# Design review: a minibinder for sea urchin DVR-1 homolog

The target was Protein DVR-1 homolog from Strongylocentrotus purpuratus.

Target sequence: PDTDNDIASRDSASSLNSDWQCKRKNLFVNFEDLDWQEWIIAPLGYVAFYCQGECAFPLNGHANATNHAIVQTLVHHMSPSHVPQPCCAPTKLSPITVLYYDDSRNVVLKKYKNMVVRACGCL

Starting binder: MSKKMRRLMRKAGVSRSQAIGASIVLYIELAALGESPETIREAFEDMLEQAAGNPDYRAFFDAFDDDDQ

Predicted complex (target, then binder):
Amino acid sequence: PDTDNDIASRDSASSLNSDWQCKRKNLFVNFEDLDWQEWIIAPLGYVAFYCQGECAFPLNGHANATNHAIVQTLVHHMSPSHVPQPCCAPTKLSPITVLYYDDSRNVVLKKYKNMVVRACGCL
Amino acid sequence: MSKKMRRLMRKAGVSRSQAIGASIVLYIELAALGESPETIREAFEDMLEQAAGNPDYRAFFDAFDDDDQ
Repeated sequence: PDTDNDIASRDSASSLNSDWQCKRKNLFVNFEDLDWQEWIIAPLGYVAFYCQGECAFPLNGHANATNHAIVQTLVHHMSPSHVPQPCCAPTKLSPITVLYYDDSRNVVLKKYKNMVVRACGCL
Repeated sequence: MSKKMRRLMRKAGVSRSQAIGASIVLYIELAALGESPETIREAFEDMLEQAAGNPDYRAFFDAFDDDDQ
């Protein structure tokens, strides 16, 4: 995973340093933190990821930007008070399947859509 | 599952299926903001407590009744 340290890029706001660029960040969901371990059989945790970062001009190739977002980035660069940056958000998502005991102690397998971020982009 | 959490879920009418989905979403949002696991659990318990009397909080959990969750 990349570093989220902003100190190195502070003096070069327009630098090629990608510390601030929209990217996928690690986030581990641990079901024990919710005290679910007694009835969730699998998984006991998973990496969900999340999107964070700037969609400022110039967008790099990893920004996965739409044509609209590229134009919006340019307009924001020229007139920041009129148009906001595009949003850093998921462009691909995947489900997670959870195996657990219901209230009647039956084993249930359920698919939860859109719980894993596979890619982030500027939209 | 703690006795408190089980009681709150029962009173709110929140199924385990709903609890899993709703708690994951809450976990992701709060953890991305740097909140501790303890704070996340307390927030979830508070939402359950509120759901018994507040339609907006109830609607959050109802979102996870869908078969494609």

All structures and outcomes here were computed predictions, not laboratory measurements.

## Round 1: R16P, S17E

The swaps R16P and S17E ranked about level with the starting design, which remained the reference, meaning the best design so far. In binder helix 2, Arg16 had hydrogen-bonded to the backbone of target Tyr101 and Asp102 and formed a salt bridge with Asp103. Proline lost those bonds while staying against the same patch. Binder Glu17 replaced serine's hydrogen bond to target Lys110 with a salt bridge, which may have compensated.

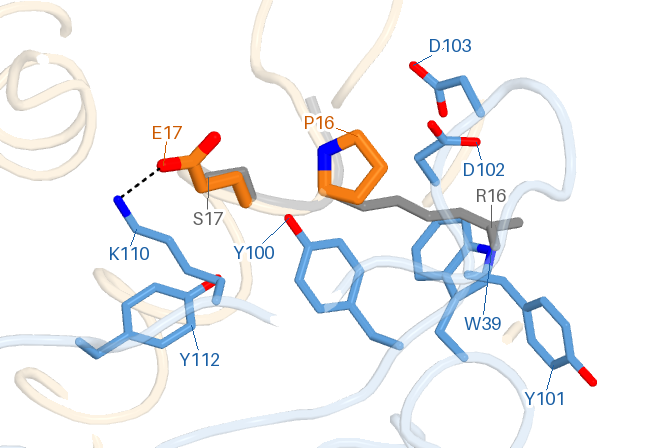
R16P and S17E near target Tyr100, Asp103 and Lys110, with old side chains gray, new ones orange and target residues blue. Here and below, any dashes link polar atoms that lie close in one sampled model; the text follows the consensus of the predictions, so the two can differ.

## Round 2: S23F, Q69W

Making S23F and Q69W left the ranking essentially unchanged, and neither was kept. Binder Ser23 had touched target Trp36, and the larger phenylalanine also reached Phe31 and Leu34. At the binder's tail, Trp69 met target Lys113, where glutamine had had no lasting partner. The added contact brought no predicted benefit.

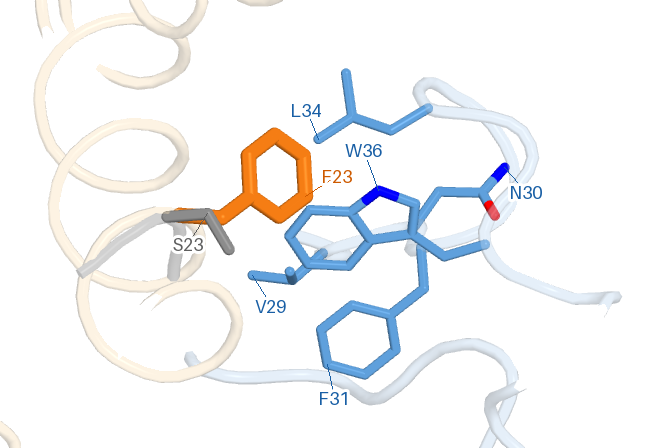
S23F beside target Phe31, Leu34 and Trp36.

## Round 3: R16M, S23Q, L33A

With R16M, S23Q and L33A, the design was probably a poorer predicted binder. Binder Met16 stayed against target Trp39, Tyr100 and Asp102 without arginine's polar bonds. Binder Gln23 reached target Leu34 and hydrogen-bonded to Trp36, while binder position 33 stayed off the interface. Binder Ile20 and Ile24 lost touch with target Val98 and Met115, respectively, so looser nonpolar packing may have contributed.

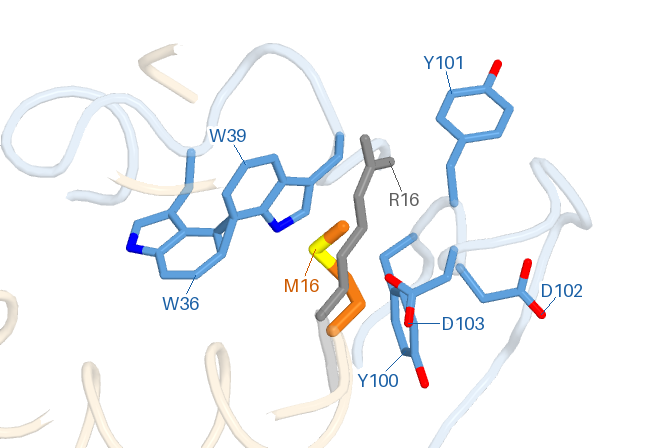
R16M with target Trp39, Tyr100, Asp102 and Asp103.

## Round 4: R16M, F44L

The calculation had no real preference between the reference and R16M with F44L. Binder Met16 lay among target Trp36, Trp39 and Tyr100, an aromatic setting that suits a flexible nonpolar chain. Shortening binder Phe44 in helix 3 to leucine removed its contact with target Trp36. Either both swaps mattered little or their effects cancelled, and neither was kept.

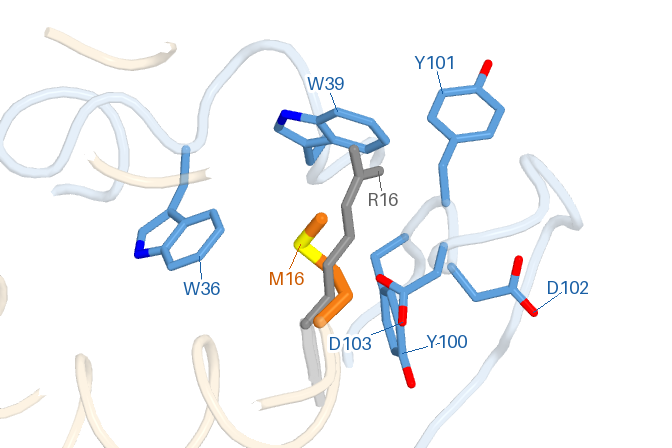
R16M among target Trp36, Trp39, Tyr100 and Asp103.

## Round 5: R16P, S23F

The pairing of R16P and S23F probably ranked worse. Binder Pro16 again gave up arginine's polar bonds, and binder Phe23 again covered target Phe31, Leu34 and Trp36. Each swap had appeared in a level round with a different partner, and the contacts did not explain why they seemed less acceptable together.

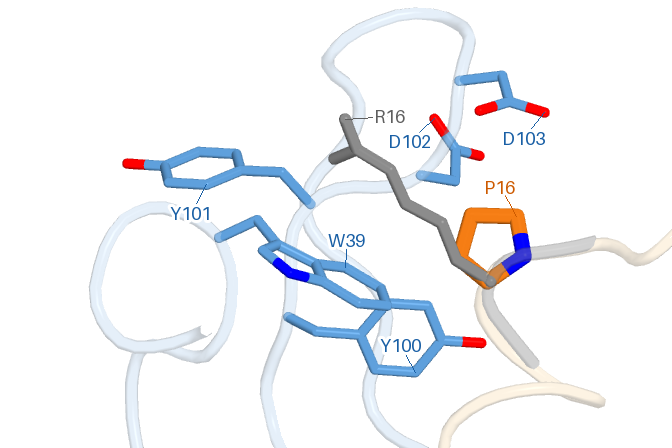
R16P beside target Trp39 and Tyr100 through Asp103.

## Round 6: S17E, A19F, I24L

Combining S17E, A19F and I24L produced a large predicted loss, and the binder could not be placed reliably. In the reference, binder Ala19 sat against target Trp36, and binder Ile24 against target Phe31, Tyr46 and Met115. Since S17E had been tolerated in round 1, the likelier causes were crowding by the new ring or a poor fit of leucine's different branching.

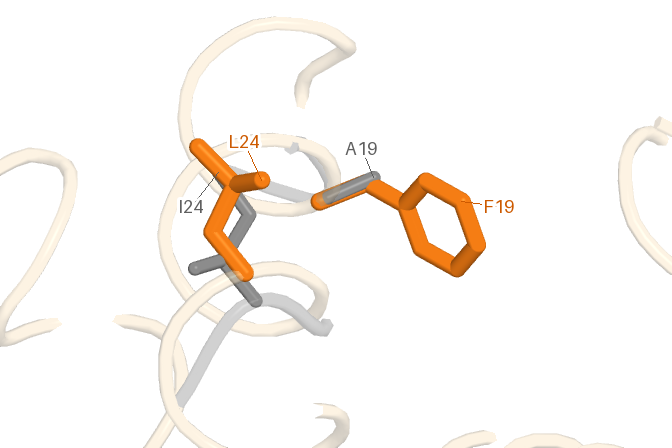
I24L and A19F, with the old binder laid onto the new pose and no target residue close enough to draw.

## Round 7: I20L, P37N

The design carrying I20L and P37N ranked far worse and had no dependable binding pose. Binder Ile20 had nestled among target Trp39, Ile40, Val98, Tyr100 and Tyr112, and binder Pro37 in helix 3 had rested on target Asp33. Leucine preserves size and hydrophobicity, so this pocket may have been sensitive to shape, although losing the rigid proline could also have been responsible.

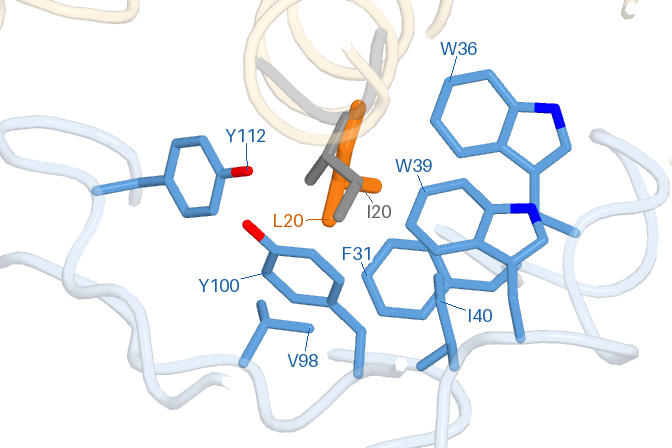
I20L surrounded by target Trp39, Ile40, Val98, Tyr100 and Tyr112.

## Round 8: S17E, I28V, Q69S

S17E, I28V and Q69S were together disfavored by the calculation. Binder Ile28 had spanned target Leu27 and Ala48, but the shorter valine reached only Leu27, which also lost contact with binder Ala31. Binder Glu17 again paired with target Lys110, and the backbone of binder Ser69 hydrogen-bonded to target Lys113. These polar additions apparently did not make up for thinner nonpolar packing.

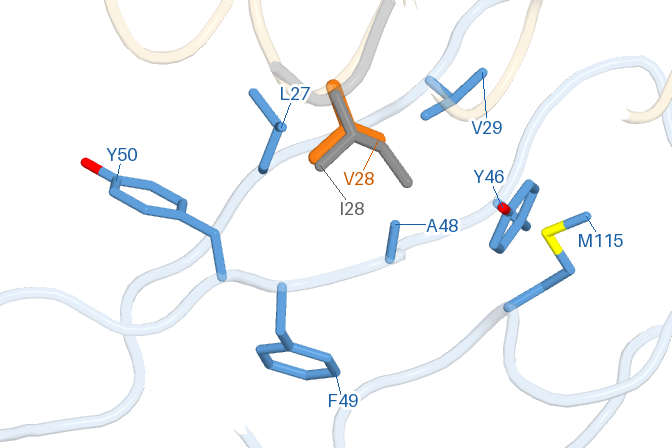
I28V near target Leu27, Ala48 and Tyr50.

## Round 9: S23K, R41H, Q69Y

Introducing S23K, R41H and Q69Y gave a poorer predicted binder. Binder Lys23 added a hydrogen bond to the target backbone at Leu34, and binder Tyr69 did likewise at Lys111 and Tyr112. Binder His41 lost arginine's faint contact with target Asp33. Meanwhile, binder Arg16 slipped off target Tyr100 and binder Ile20 off target Val98, suggesting that the new bonds came at the expense of central packing.

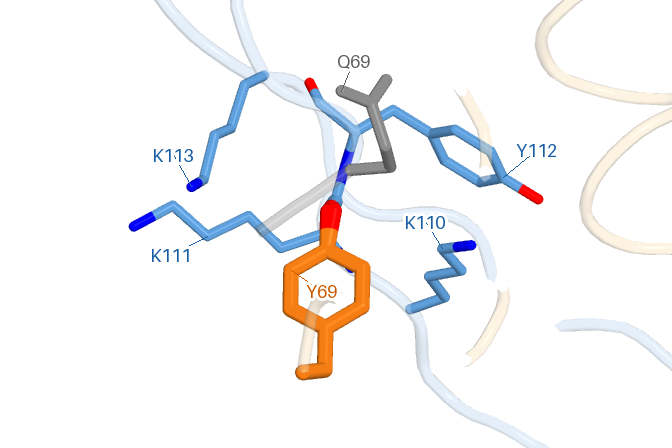
Q69Y beside target Lys110 through Lys113, with the old binder laid onto the new pose.

## Round 10: I20Y, V25Y, I28M

A large predicted loss followed I20Y, V25Y and I28M, all in binder helix 2. No trustworthy pose remained. Tyrosine may have been too bulky or polar for the pocket around binder Ile20. However, enlarging binder Val25, which had only grazed target Met115, or removing the branch at binder position 28 could also have disturbed the fit.

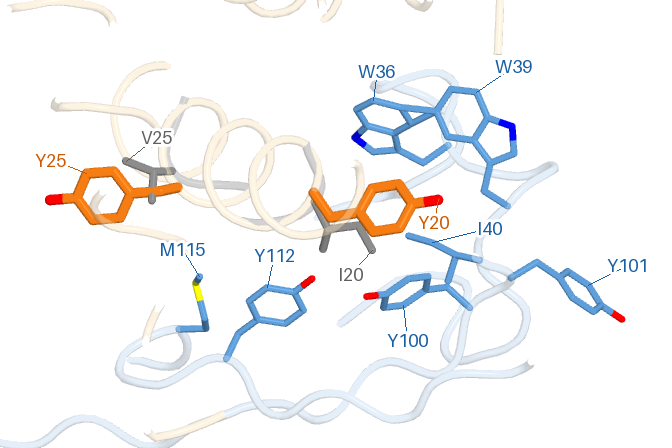
I20Y and V25Y with target Trp39, Tyr100, Tyr112 and Met115.

## Round 11: I20A, Y27L, I28V

The calculation strongly disfavored I20A with Y27L and I28V, leaving the binder's placement uncertain. Each swap shrank an interface side chain. Binder Tyr27 had lain across target Val29, Asp33 and Leu34 and made a hydrogen bond to Asp33 that leucine's side chain cannot form. Alanine would also have underfilled the pocket around binder Ile20, so helix 2 plausibly lost support along its length.

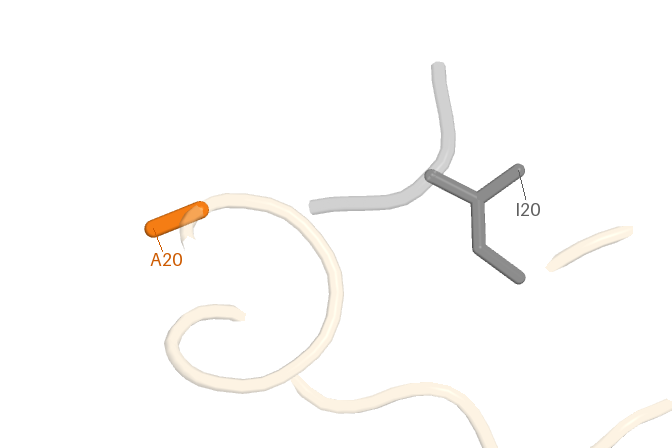
I20A, with the old binder superposed on the new pose and no target residue within drawing range.

## Round 12: S23Q, I40L

S23Q with I40L ranked far below the reference, and no reliable complex emerged. Binder Ile40 in helix 3 had only brushed target Leu34, so its contacts did not explain so large a drop. Because binder Gln23 had been compatible with a defined pose in round 3, I40L or the combination may have upset the binder's own packing.

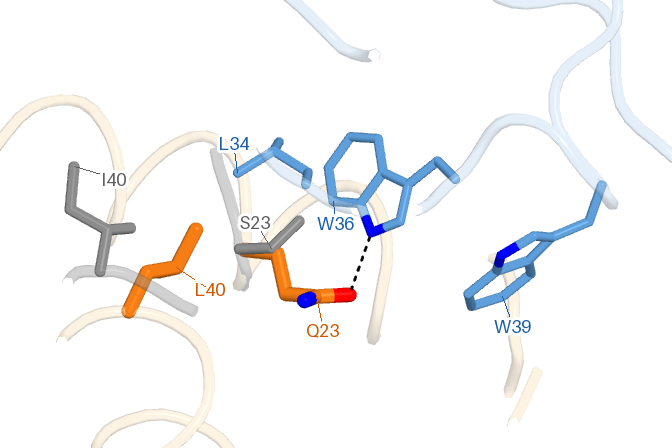
S23Q and I40L near target Leu34, Trp36 and Trp39.

## Round 13: I20W, D68W, Q69E

The swaps I20W, D68W and Q69E made a much poorer predicted binder, without a settled pose. Binder Asp68 and Gln69 had made no lasting target contact, which pointed to position 20 as the likelier cause. Leucine, tyrosine, alanine and tryptophan there had now all accompanied large losses, consistent with a pocket fitted to isoleucine, though none was tested alone.

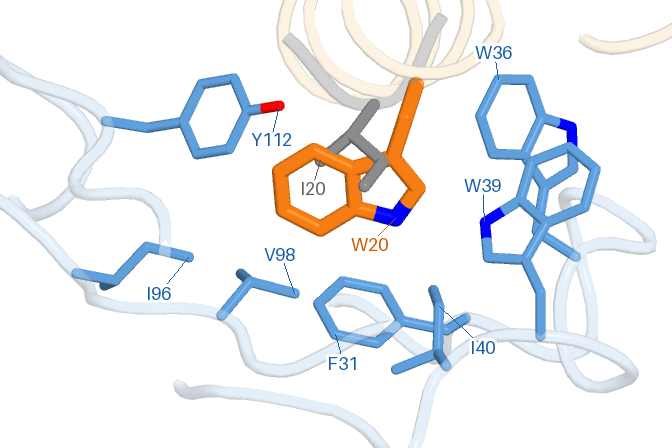
I20W among target Phe31, Trp36, Trp39, Val98 and Tyr112.

## Round 14: R16F, S23V, I28M

Together, R16F, S23V and I28M ranked worse, and the pose was too uncertain to assign contacts. Phenylalanine could not have reproduced the polar bonds of binder Arg16, but earlier level rounds had also done without them. Valine's low helix propensity, or methionine's fit against target Leu27 and Ala48, offered other possible explanations.

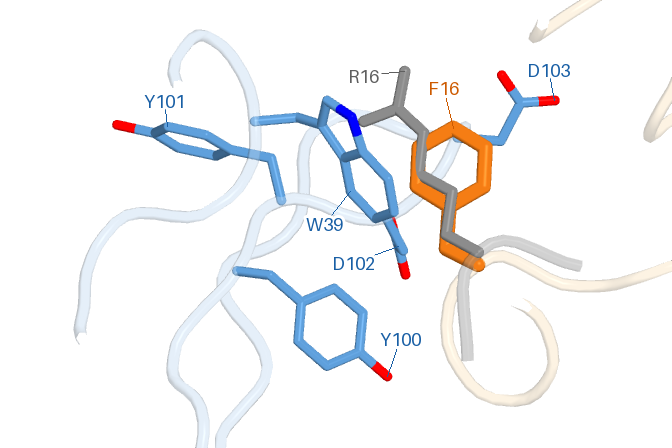
R16F with target Trp39, Tyr100, Asp102 and Asp103.

## Round 15: M1V, S17N

M1V and S17N brought a large predicted loss, with no credible placement on the target. Binder Met1 had touched target Trp39 and hydrogen-bonded through its backbone to Glu38, while binder Ser17 had bonded to target Lys110 and Tyr112. Glutamate had been accommodated at binder position 17, so size alone was an unlikely cause. Asparagine's geometry or valine's shorter reach may have mattered.

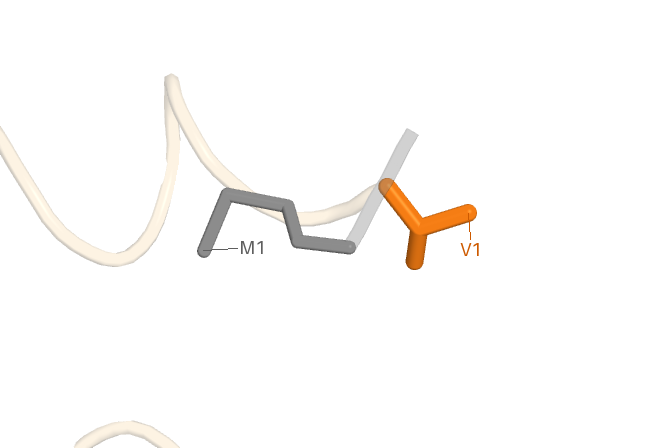
M1V, with the old binder overlaid on the new pose and no target residue near enough to show.

## Round 16: R16M, A32P, R41I

The design with R16M, A32P and R41I ranked far better and became the reference. Binder Met16 traded arginine's polar bonds for a seat among target Trp36, Trp39 and Tyr100. Binder Pro32 kept alanine's contact with target Tyr50 and added Leu27. In helix 3, binder Ile41 settled against target Leu34, whereas arginine had merely skimmed Asp33. Target Trp39 also gained binder Arg6 as a neighbor while losing binder Ile20.

All three swaps put nonpolar side chains against nonpolar target surface, a plausible source of the gain. R16M had brought no improvement in rounds 3 and 4, suggesting that A32P, R41I or the combination mattered, but none was isolated.

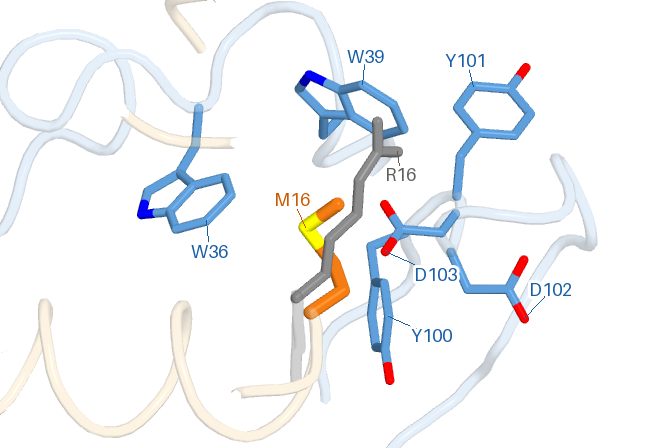
R16M alongside target Trp36, Trp39 and Tyr100.

## Round 17: M5R, S17G, V25M

Adding M5R, S17G and V25M gave a better predicted binder, and all three were carried forward. In helix 1, binder Met5 had had no stable target partner, but arginine lay against target Trp36 and hydrogen-bonded to the Leu34 backbone. Its long chain and flat charged tip suit such an aromatic edge. Binder Gly17 gave up serine's contact with target Lys110 while keeping the backbone bond to Tyr112, and binder Met25 touched target Met115 as valine had. The arginine contacts were the most visible explanation, though the credit could not be divided.

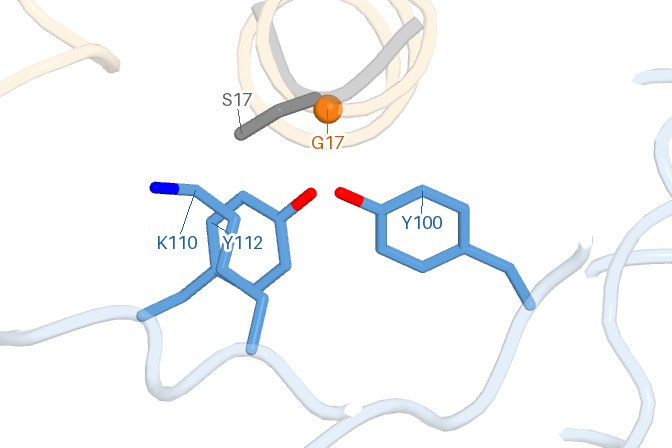
S17G near target Tyr100, Lys110 and Tyr112.

## Round 18: Q18E, D56E

Q18E and D56E yielded a slight predicted gain and joined the reference. Neither binder position, in helices 2 and 4 respectively, held a target contact before or after, so the interface did not explain the result. Glutamate generally suits helices better than aspartate, which may have helped at position 56.

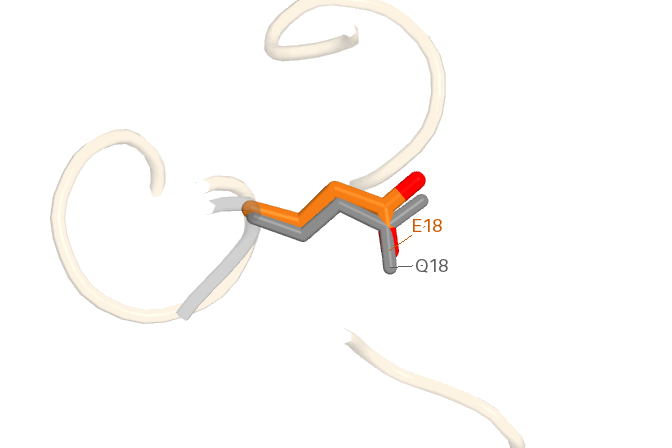
Q18E, with no target residue close enough to draw.

## Round 19: G21A, I28T, E29P

G21A, I28T and E29P were heavily disfavored, gave no reliable pose and were dropped. Binder Gly21 had lightly touched target Tyr112 and Met115, perhaps leaving little room for a methyl group. Threonine put a hydroxyl where binder Ile28 had met nonpolar target Leu27 and Ala48. Binder Glu29 had not engaged the target, but proline there could have distorted helix 2.

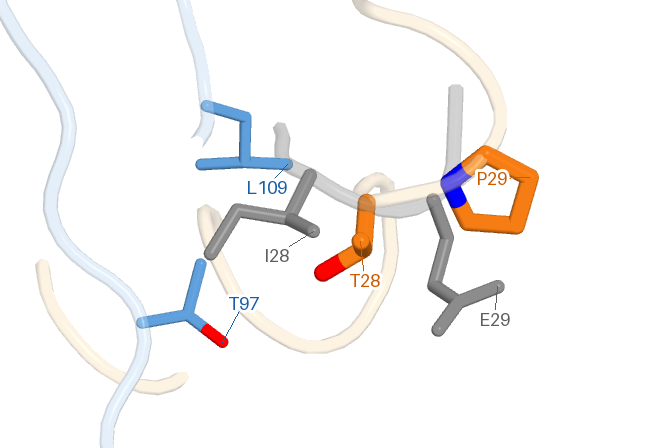
I28T and E29P near target Thr97 and Leu109, with the old binder laid onto the new pose.

## What the predictions favored

The best design came from round 18 and ranked far better than the start. It carried M5R, R16M, S17G, Q18E, V25M, A32P, R41I and D56E.

Final binder: MSKKRRRLMRKAGVSMGEAIGASIMLYIELAPLGESPETIIEAFEDMLEQAAGNPEYRAFFDAFDDDDQ

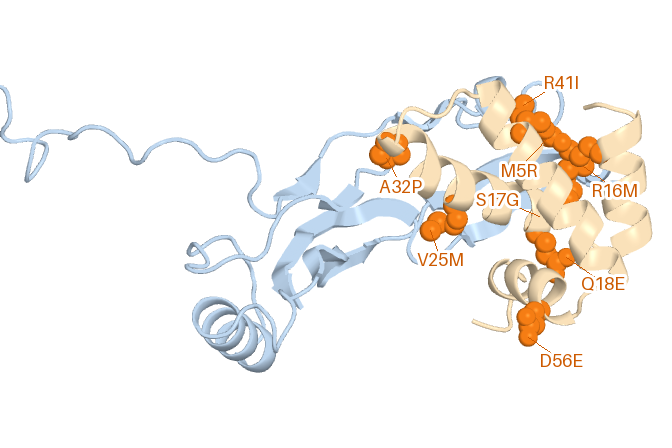
The whole final complex, with the target pale blue, the binder pale orange and side chains that differ from the start as orange spheres.

The final interface was confidently modelled and rested mainly on binder helix 2. The predictions favored keeping isoleucine at binder position 20, against target Trp36, Ile40, Tyr100 and Tyr112; at 24, against target Phe31, Tyr46 and Met115; and at 28, against target Leu27 and Ala48. Binder Tyr27 supplied both a ring for packing and a hydrogen bond to target Asp33.

Around that core, the favored binder had nonpolar Met16 against the target's aromatic cluster, Pro32 against target Leu27 and Tyr50, and Ile41 against target Leu34. Binder Arg5 and Arg6 combined contact with the target's tryptophans with polar bonds, while binder positions 17, 19, 21 and 23 held small residues.

Because swaps always came in groups, these preferences remained inferences. The predictions argued against reshaping the central isoleucines, crowding binder positions 19 and 21, or putting proline at 29. Larger residues at 23 and new side chains at the binder's tail never accompanied a gain. What they favored was a closely fitted nonpolar helix face, extended at its edges.